# Designing an antibody against a helix-turn-helix protein

The target is a DNA-binding helix-turn-helix protein from Anaerofustis stercorihominis.

Target sequence: MLQYIKKEVLSVVNSRKIKGRLKELGFTQEELANKMGITQSTLSHKINNTRTFKLDEALVLGKILEIKEDDFNLYFFYS

Starting antibody Fv, with heavy (H:) and light (L:) chains each numbered sequentially: VH: QVQLLQSGAELVRPGASVTLSCKASGYNITFYLMHWVKQTPVRGLDWIGAFLQLLKLSASNQKVKGRAILTADKSSSTAYMELRSLTSEDSAVYYCTRGGPSGSDSVWGTGTTVTVSS VL: DVLMTQTPLSLPVSLGGQASISCRSSQSLVDEDGDTELEWYLQKPGQSPKLLIYKVSNRASGVPDRFSGSGSGTDFTLKISRVETEDLGVYYCFQDYVYPLTFGGGTKLEIK

A model of the two together, with the target as the first chain:
């Protein structure tokens, strides 16, 4: 898969799975937003699919939530 | 401590290919974009492309016309750029750099000089 | 492609003086979140580039406060107060908003 990518914005995320993972790890959305360097309001919009995640943001979120590399597409949808 | 150590200088002939390596230490390369940047005295810094090991995805500047192939090997923690069909215009210093979402995590490699001479 | 135009190309300055470098983009660098994806780098002689400023005005770790960035939309400025010999090199602006990512042409800071 050596295809051109643009600086990507992820179009859909699994809101329920992300929120569930937050709960498993004991993070509030405010704590997560602070770790990501964005406002809680911005993070809430992105988790709820009313604003899109940038690829870089999804990678940071996946790192903070300790999402395994094989599980990444369960949270962030690009086929 | 995060470091990017690049391979040594290359002297190559026109029409050949070269593969440059960028060994990362201090972090997991799977979860970060690795960028490659070309530097010449005339044009300064030019972005070549980026590769993400997590998804095996790459992007490249149309100016390289598909001649740059970006890959990585997770087991050796090494990113690679193969540059094909070399011309004298490809003589440059090439950097690898790891970006972050805000740029505050920027780390640059040591650079590799490529000289293409007939 | 986003064109990044830096002025001046060469900037002589006295030690202890002030320097001001301009960068203009051919389109807005403001993203959907309202962040402006503009960075400044310094490349000292014989070294790799090093990040100075991200998102217009935020200093990277270890960067002295005599470096400051400002601007909006398409028009950006890097200011250096009380220039020291360790500040010599080539300064680049850089947009991290849309592919292909692009640098300005560079500004060489020199001591007069």
């Amino acid at each position: 898969m050596l295809q051109y990518i643009k600086k990507e914005v992820l179009s859909v995320v699994n809101s329920r799975k992300i929120k569930g993972r937050l709960k498993e790890l004991g993070f509030t959305q405010e704590e997560l937003a602070n770790k990501m360097g964005i406002t809680q309001s911005t993070l809430s919009h992105k988790i709820n699919n009313t604003r899109t995640f940038k690829l870089d943001e999804a990678l940071v979120l996946g790192k903070i939530l300790e999402i395994k590399e094989d599980d990444f597409n369960l949270y962030f949808f690009y086929s | 401590q995060v470091q990017l150590l690049q391979s040594g200088a290359e002297l190559v002939r026109p029409g050949a290919s070269v593969t440059l390596s960028c060994k990362a230490s201090g972090y997991n390369i799977t979860f970060y974009l690795m960028h490659w940047v070309k530097q010449t005295p005339v044009r300064g810094l030019d972005w070549i492309g980026a590769f993400l090991q997590l998804l095996k995805l790459s992007a490249s500047n149309q100016k390289v016309k598909g001649r740059a192939i970006l890959t990585a090997d997770k087991s050796s923690s090494t990113a690679y750029m193969e540059l094909r069909s070399l011309t004298s215009e490809d003589s440059a210093v090439y950097y690898c750099t790891r970006g972050g979402p805000s740029g505050s995590d920027s780390v640059w490699g040591t650079g590799t000089t490529v000289t293409v001479s007939s | 492609d986003v064109l990044m135009t830096q002025t001046p190309l060469s900037l002589p300055v006295s030690l202890g003086g002030q320097a001001s470098i301009s960068c203009r983009s051919s389109q807005s660098l403001v993203d959907e979140d309202g962040d402006t994806e503009l960075e400044w780098y310094l490349q000292k002689p014989g070294q790799s580039p090093k990040l100075l400023i991200y998102k217009v005005s935020n200093r990277a770790s270890g960067v002295p406060d005599r470096f400051s960035g400002s601007g909006s939309g398409t028009d950006f400025t890097l200011k250096i107060s009380r220039v020291e010999t360790e500040d010599l090199g080539v300064y680049y602006c850089f947009q991290d908003y849309v592919y292909p990512l692009t640098f300005g042409g560079g500004t060489k800071l020199e001591i007069k």

All structures and outcomes here come from a structural model and have not been checked by experiment.

## 1. What does H:L52M + H:L57V + H:S58T do to the starting design?

Prediction: The calculation disfavors this variant. In the starting design, H:Leu52 rests against target Leu55 and Leu59, H:Leu57 against target Ile5, and H:Ser58 grazes the target's N-terminal stretch. The model cannot place the variant reliably, so even modest changes of shape in CDR-H2 may disturb the fit.

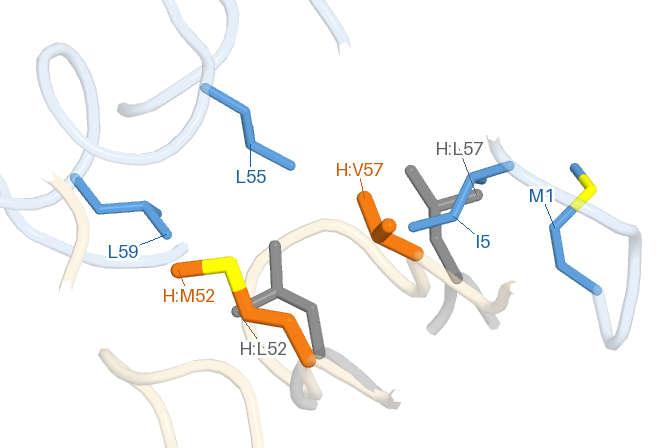
H:L52M and H:L57V overlaid on the earlier pose near target Ile5, Leu55 and Leu59, with old side chains gray, new ones orange and target residues blue. Here and below, any dashes link polar atoms that lie close in one sampled model; the text goes by what most predictions agree on, which may be fewer bonds.

## 2. How does H:L54V + L:D96W + L:Y99F fare?

Prediction: Binding is less likely, by the model. H:Leu54 originally meets target Glu69 and Phe72, L:Tyr99 meets target Ile5 and Lys6, and L:Asp96 has no steady partner. No dependable pose emerges. Valine's shorter reach, the added tryptophan bulk or the missing hydroxyl could each be responsible.

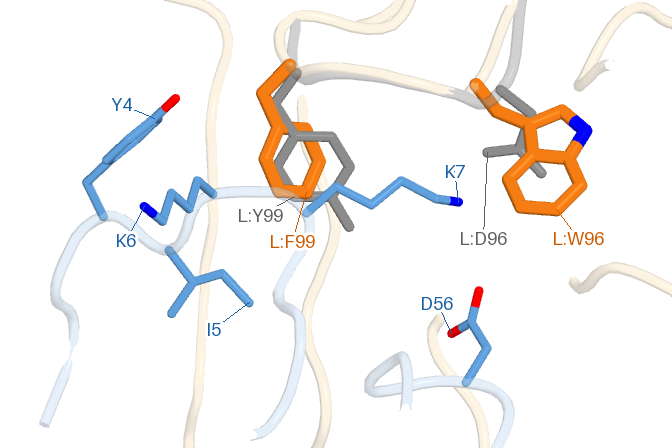
L:Y99F and L:D96W overlaid on the earlier pose near target Ile5, Lys6 and Lys7.

## 3. What follows from H:L54N + H:L57P?

Prediction: The modelled interaction gets much weaker, and the pose becomes uncertain. Asparagine puts a polar amide where leucine touched target Phe72, while proline constrains the backbone beside target Ile5. Either could unsettle CDR-H2.

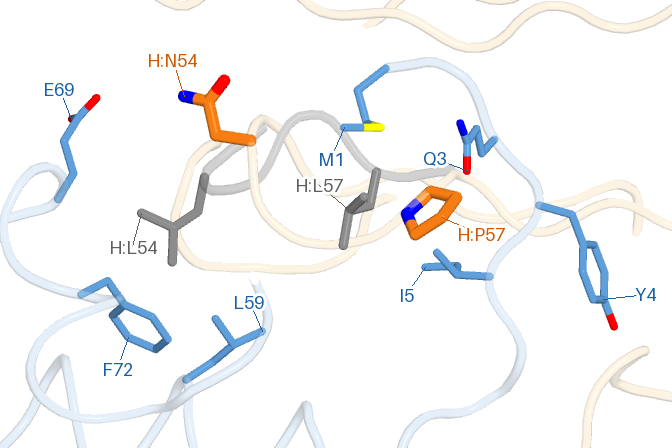
H:L54N and H:L57P overlaid on the earlier pose near target Ile5, Glu69 and Phe72.

## 4. What is the effect of H:L57T + L:D33I?

Prediction: This pair is strongly disfavored by the calculation, which finds no convincing pose. L:Asp33 in CDR-L1 forms salt bridges with target Lys46, Arg51 and Lys54. Isoleucine cannot pair with those charges, a plausible cost, though threonine also shortens the side chain facing target Ile5.

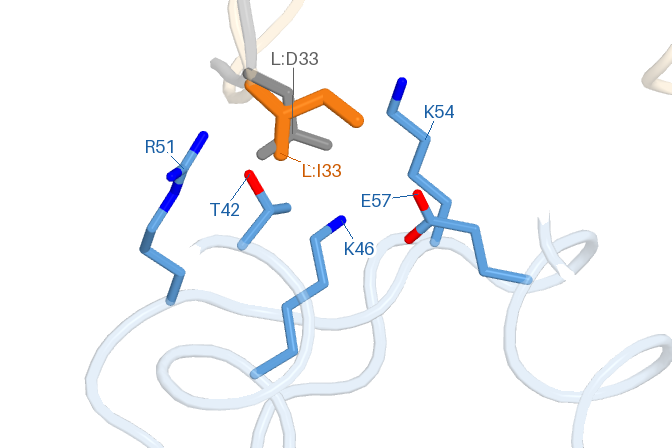
L:D33I overlaid on the earlier pose near target Lys46, Arg51 and Lys54.

## 5. How does the model respond to H:T30R + H:L52K + L:Y97W?

Prediction: It rates binding far less likely and cannot settle on a pose. Arginine might seem to suit target Glu69, which H:Thr30 touches, but lysine brings a charge to the nonpolar target Leu55 and Leu59, probably a poor match. L:Tyr97 only brushes target Lys7 beforehand.

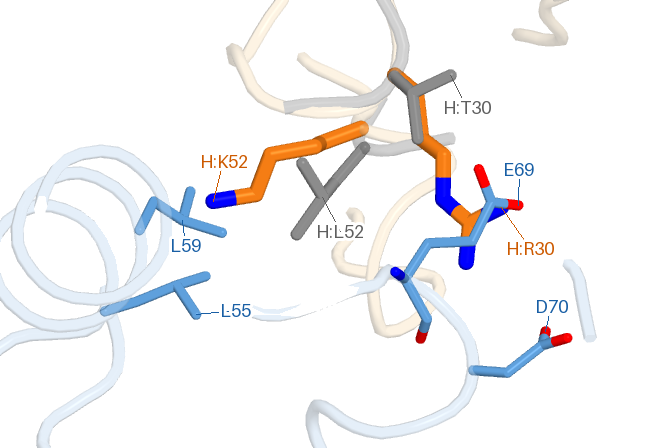
H:L52K and H:T30R overlaid on the earlier pose near target Leu55, Leu59 and Glu69.

## 6. What happens with H:F31H + L:D31Y?

Prediction: The modelled interaction weakens sharply, leaving no reliable pose. A smaller, more polar ring replaces H:Phe31 against target Glu69, and tyrosine removes the charge that lets L:Asp31 pair with target Lys54. Both changes may contribute.

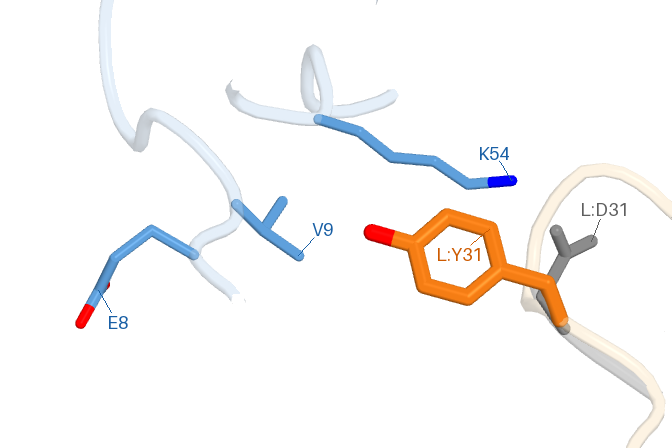
L:D31Y overlaid on the earlier pose near target Glu8, Val9 and Lys54.

## 7. What does H:F31W + H:S102K + H:G103V bring?

Prediction: The calculation strongly favors this variant, which becomes the best design so far. Where H:Phe31 in CDR-H1 rests only on target Glu69, H:Trp31 lies against target Leu59, Gly62, Lys63, Ile67, Glu69 and Phe72. Its broad ring appears to fill a hollow that glycine's lack of a side chain leaves open.

H:Lys102 and H:Val103 only skim the target, so tryptophan is the likeliest contributor, though it is not tested alone. The pose also shifts, bringing H:His35 onto target Met1 and L:Glu32 into a salt bridge with target Lys7.

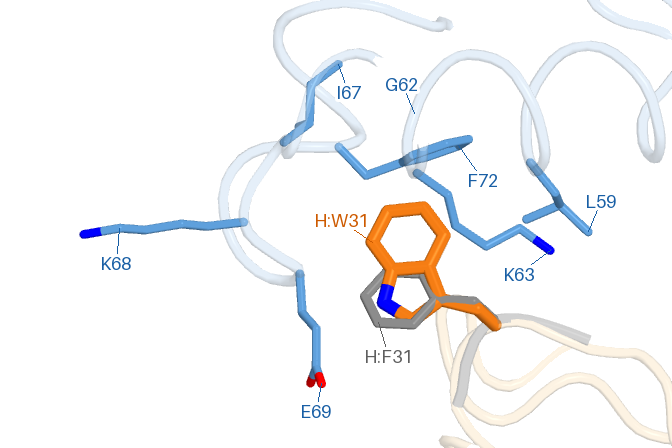
H:F31W among target Leu59, Gly62, Lys63, Ile67, Glu69 and Phe72.

## 8. How does L:D31T + L:D33T + L:F94Y compare with the best design so far?

Prediction: It is much less likely to bind, by the model. The aspartates' salt bridges to target Lys46, Arg51 and Lys54 vanish, and the threonines merely graze Lys54, suggesting that this patch needs negative charge. L:Tyr94 also loses phenylalanine's contact with target Met1, and the shifted pose drops the H:His35 contacts and the L:Glu32 salt bridge.

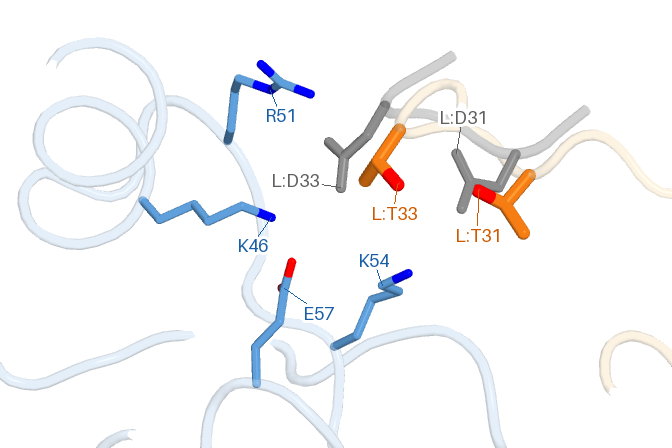
L:D31T and L:D33T near target Lys46, Arg51, Lys54 and Glu57.

## 9. Where does H:L54F + L:Y99F lead?

Prediction: To a far weaker modelled interaction, with no trustworthy pose. L:Tyr99 by now hardly reaches target Lys6, whereas H:Leu54 still sits against target Glu69 and Phe72. A rigid ring may fit there poorly, although the lost tyrosine hydroxyl cannot be ruled out.

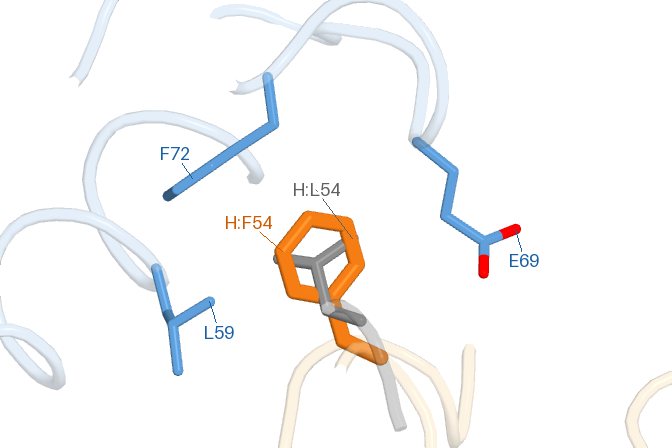
H:L54F near target Leu59, Glu69 and Phe72.

## 10. What comes of H:L52W + H:L54Y?

Prediction: The calculation heavily disfavors the pair and leaves its placement unresolved. Large aromatics replace the leucines that cover target Leu55, Leu59, Glu69 and Phe72. Together with earlier variants, this suggests that leucine's shape matters here as well as its hydrophobicity.

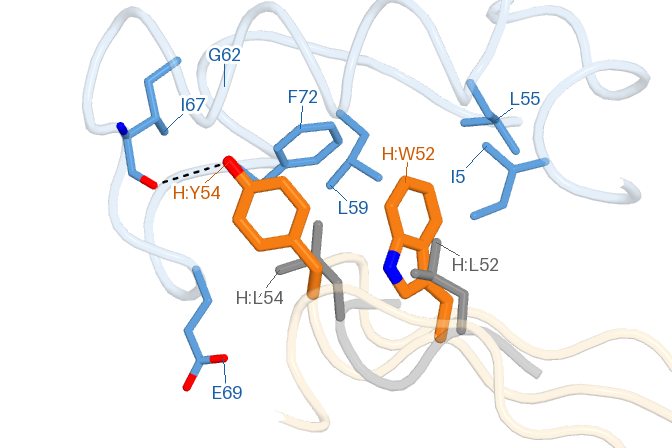
H:L52W and H:L54Y near target Leu55, Leu59, Glu69 and Phe72.

## 11. What does H:W31H + L:Y54V change?

Prediction: Binding becomes far less likely in the model, and no clear pose remains. Framework residue L:Tyr54 has no steady target contact, so suspicion falls on histidine, which cannot span the surface from target Leu59 to Phe72 as tryptophan does. An indirect framework effect is also possible.

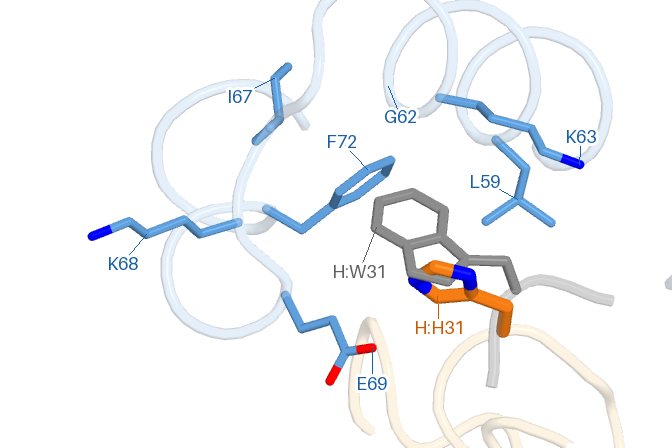
H:W31H near target Leu59, Lys63, Ile67 and Phe72.

## 12. How is H:W31F + H:L55V judged?

Prediction: It is strongly disfavored by the calculation. Restoring phenylalanine shrinks the ring in the hollow by target Gly62, and valine shortens H:Leu55, which touches target Phe72 and Tyr78. Without a dependable pose, reduced packing at both sites is only an inference.

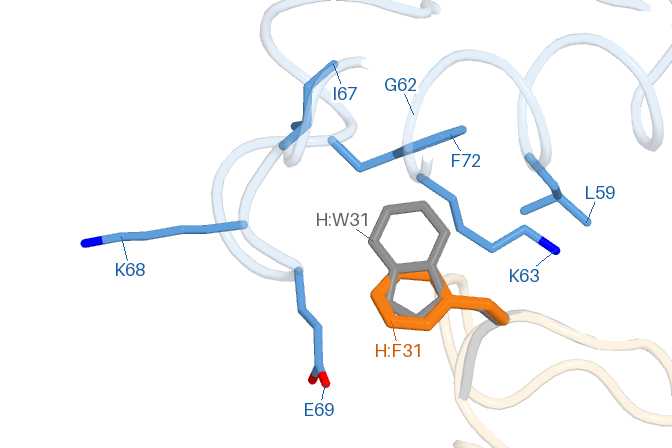
H:W31F overlaid on the earlier pose near target Leu59, Gly62, Ile67 and Phe72.

## 13. What results from H:W31R + H:K102Y?

Prediction: The modelled interaction is much weaker. H:Arg31 forms a salt bridge with target Glu69 and a hydrogen bond to the target Ile67 backbone, while H:Tyr102 reaches target Val60. However, tryptophan's broad packing disappears, as does the hydrogen bond from H:Tyr32 to target Lys63. The new contacts apparently cannot make up for these losses.

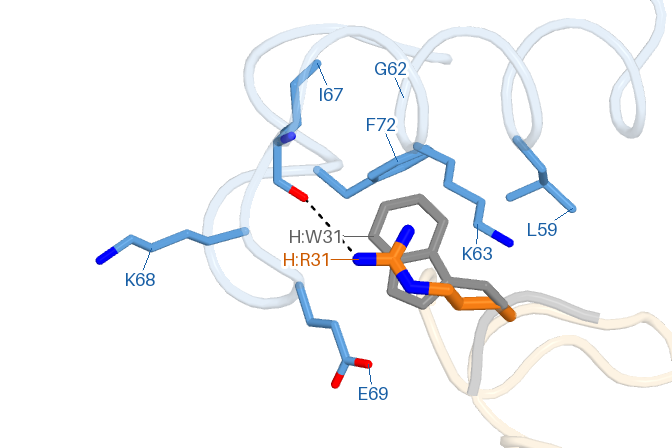
H:W31R near target Leu59, Lys63, Ile67 and Glu69.

## 14. What about H:P101Y + L:Y97L?

Prediction: The modelled interaction gets stronger, making this the best design so far. H:Pro101 in CDR-H3 touches only target Val60. Tyrosine lies along target Met36, Asp56, Glu57 and Val60 and hydrogen-bonds to the Met36 backbone, so a ring with a polar tip seems suited to this mixed surface.

L:Leu97, like its predecessor, just brushes target Lys7. The pose shifts too, trading the H:His35 contacts and L:Glu32 salt bridge for light-chain hydrogen bonds to target Thr52 and Lys7, so the credit may be shared.

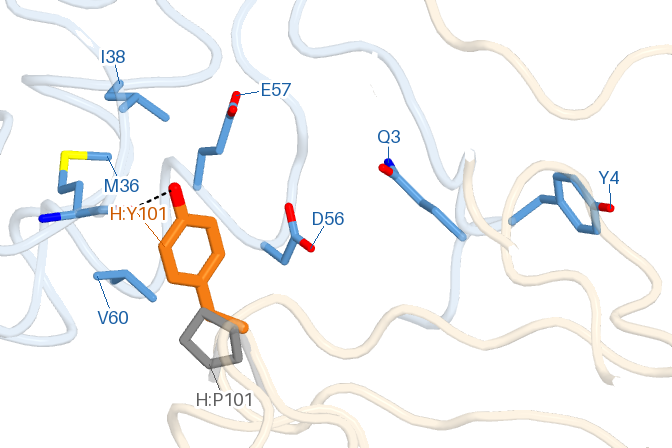
H:P101Y near target Met36, Asp56, Glu57 and Val60.

## 15. How does H:L57Q + H:S58D turn out?

Prediction: The calculation favors it, and it is carried forward as the best design so far. H:Gln57 still lies on target Ile5, and H:Asp58 keeps serine's backbone-to-backbone hydrogen bond with that residue. H:Leu52 now touches Ile5 too, while L:Lys55 comes near the like-charged target Lys54. These small changes do not clearly explain the gain.

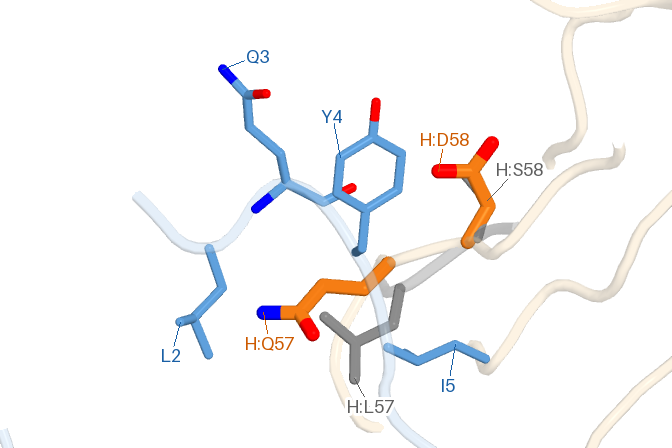
H:L57Q and H:S58D beside target Leu2, Gln3, Tyr4 and Ile5.

## 16. What does H:D58E + H:Y101S + L:D33S do?

Prediction: The model makes this variant far less likely to bind. H:Ser101 loses tyrosine's contacts, and L:Ser33 offers a hydrogen bond to target Lys46 in place of aspartate's salt bridges. New hydrogen bonds from H:Gln57 and the H:Glu58 backbone to target Gln3 seem unable to compensate.

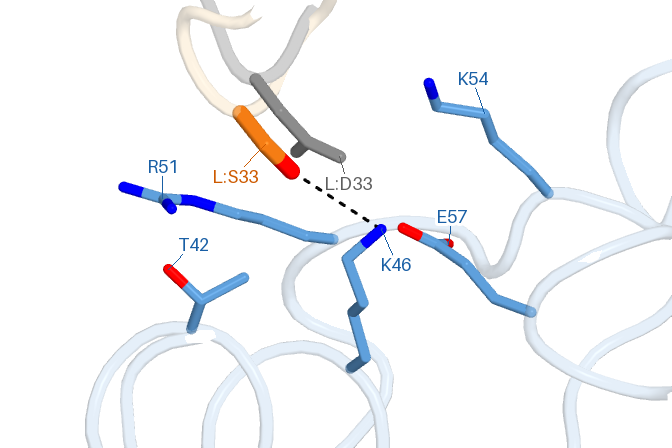
L:D33S near target Lys46, Arg51, Lys54 and Glu57.

## Which design comes out best?

Variant 15 does, and the calculation favors it strongly over the start. It carries H:F31W + H:L57Q + H:S58D + H:P101Y + H:S102K + H:G103V + L:Y97L.

Final sequence: VH: QVQLLQSGAELVRPGASVTLSCKASGYNITWYLMHWVKQTPVRGLDWIGAFLQLLKQDASNQKVKGRAILTADKSSSTAYMELRSLTSEDSAVYYCTRGGYKVSDSVWGTGTTVTVSS VL: DVLMTQTPLSLPVSLGGQASISCRSSQSLVDEDGDTELEWYLQKPGQSPKLLIYKVSNRASGVPDRFSGSGSGTDFTLKISRVETEDLGVYYCFQDLVYPLTFGGGTKLEIK

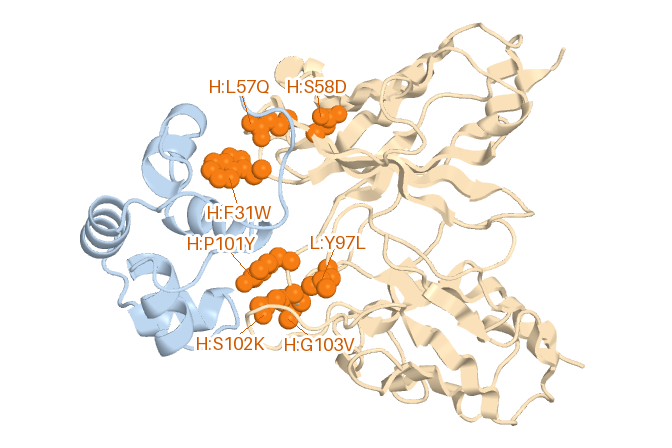
The whole final complex, with the target pale blue, the binder pale orange and side chains that differ from the start as orange spheres.

## What does this target want from a binder?

The predictions favor tryptophan at H:31, covering the hollow around target Leu59, Gly62, Ile67 and Phe72, and leucines at H:52, H:54 and H:55 against the neighboring nonpolar surface. They favor tyrosine at H:101, combining packing with a hydrogen bond to the target Met36 backbone. Beside target Ile5, glutamine at H:57 and aspartate at H:58 are favored as a pair.

On the light chain, the model prefers acidic residues, especially L:Asp31 and L:Asp33, facing the basic patch of target Lys46, Arg51 and Lys54.

It disfavors variants that neutralize those aspartates, replace H:Trp31 with a smaller ring or arginine, or alter the leucines at H:52, H:54 and H:55. Because every variant combines mutations, these preferences for single positions remain inferences.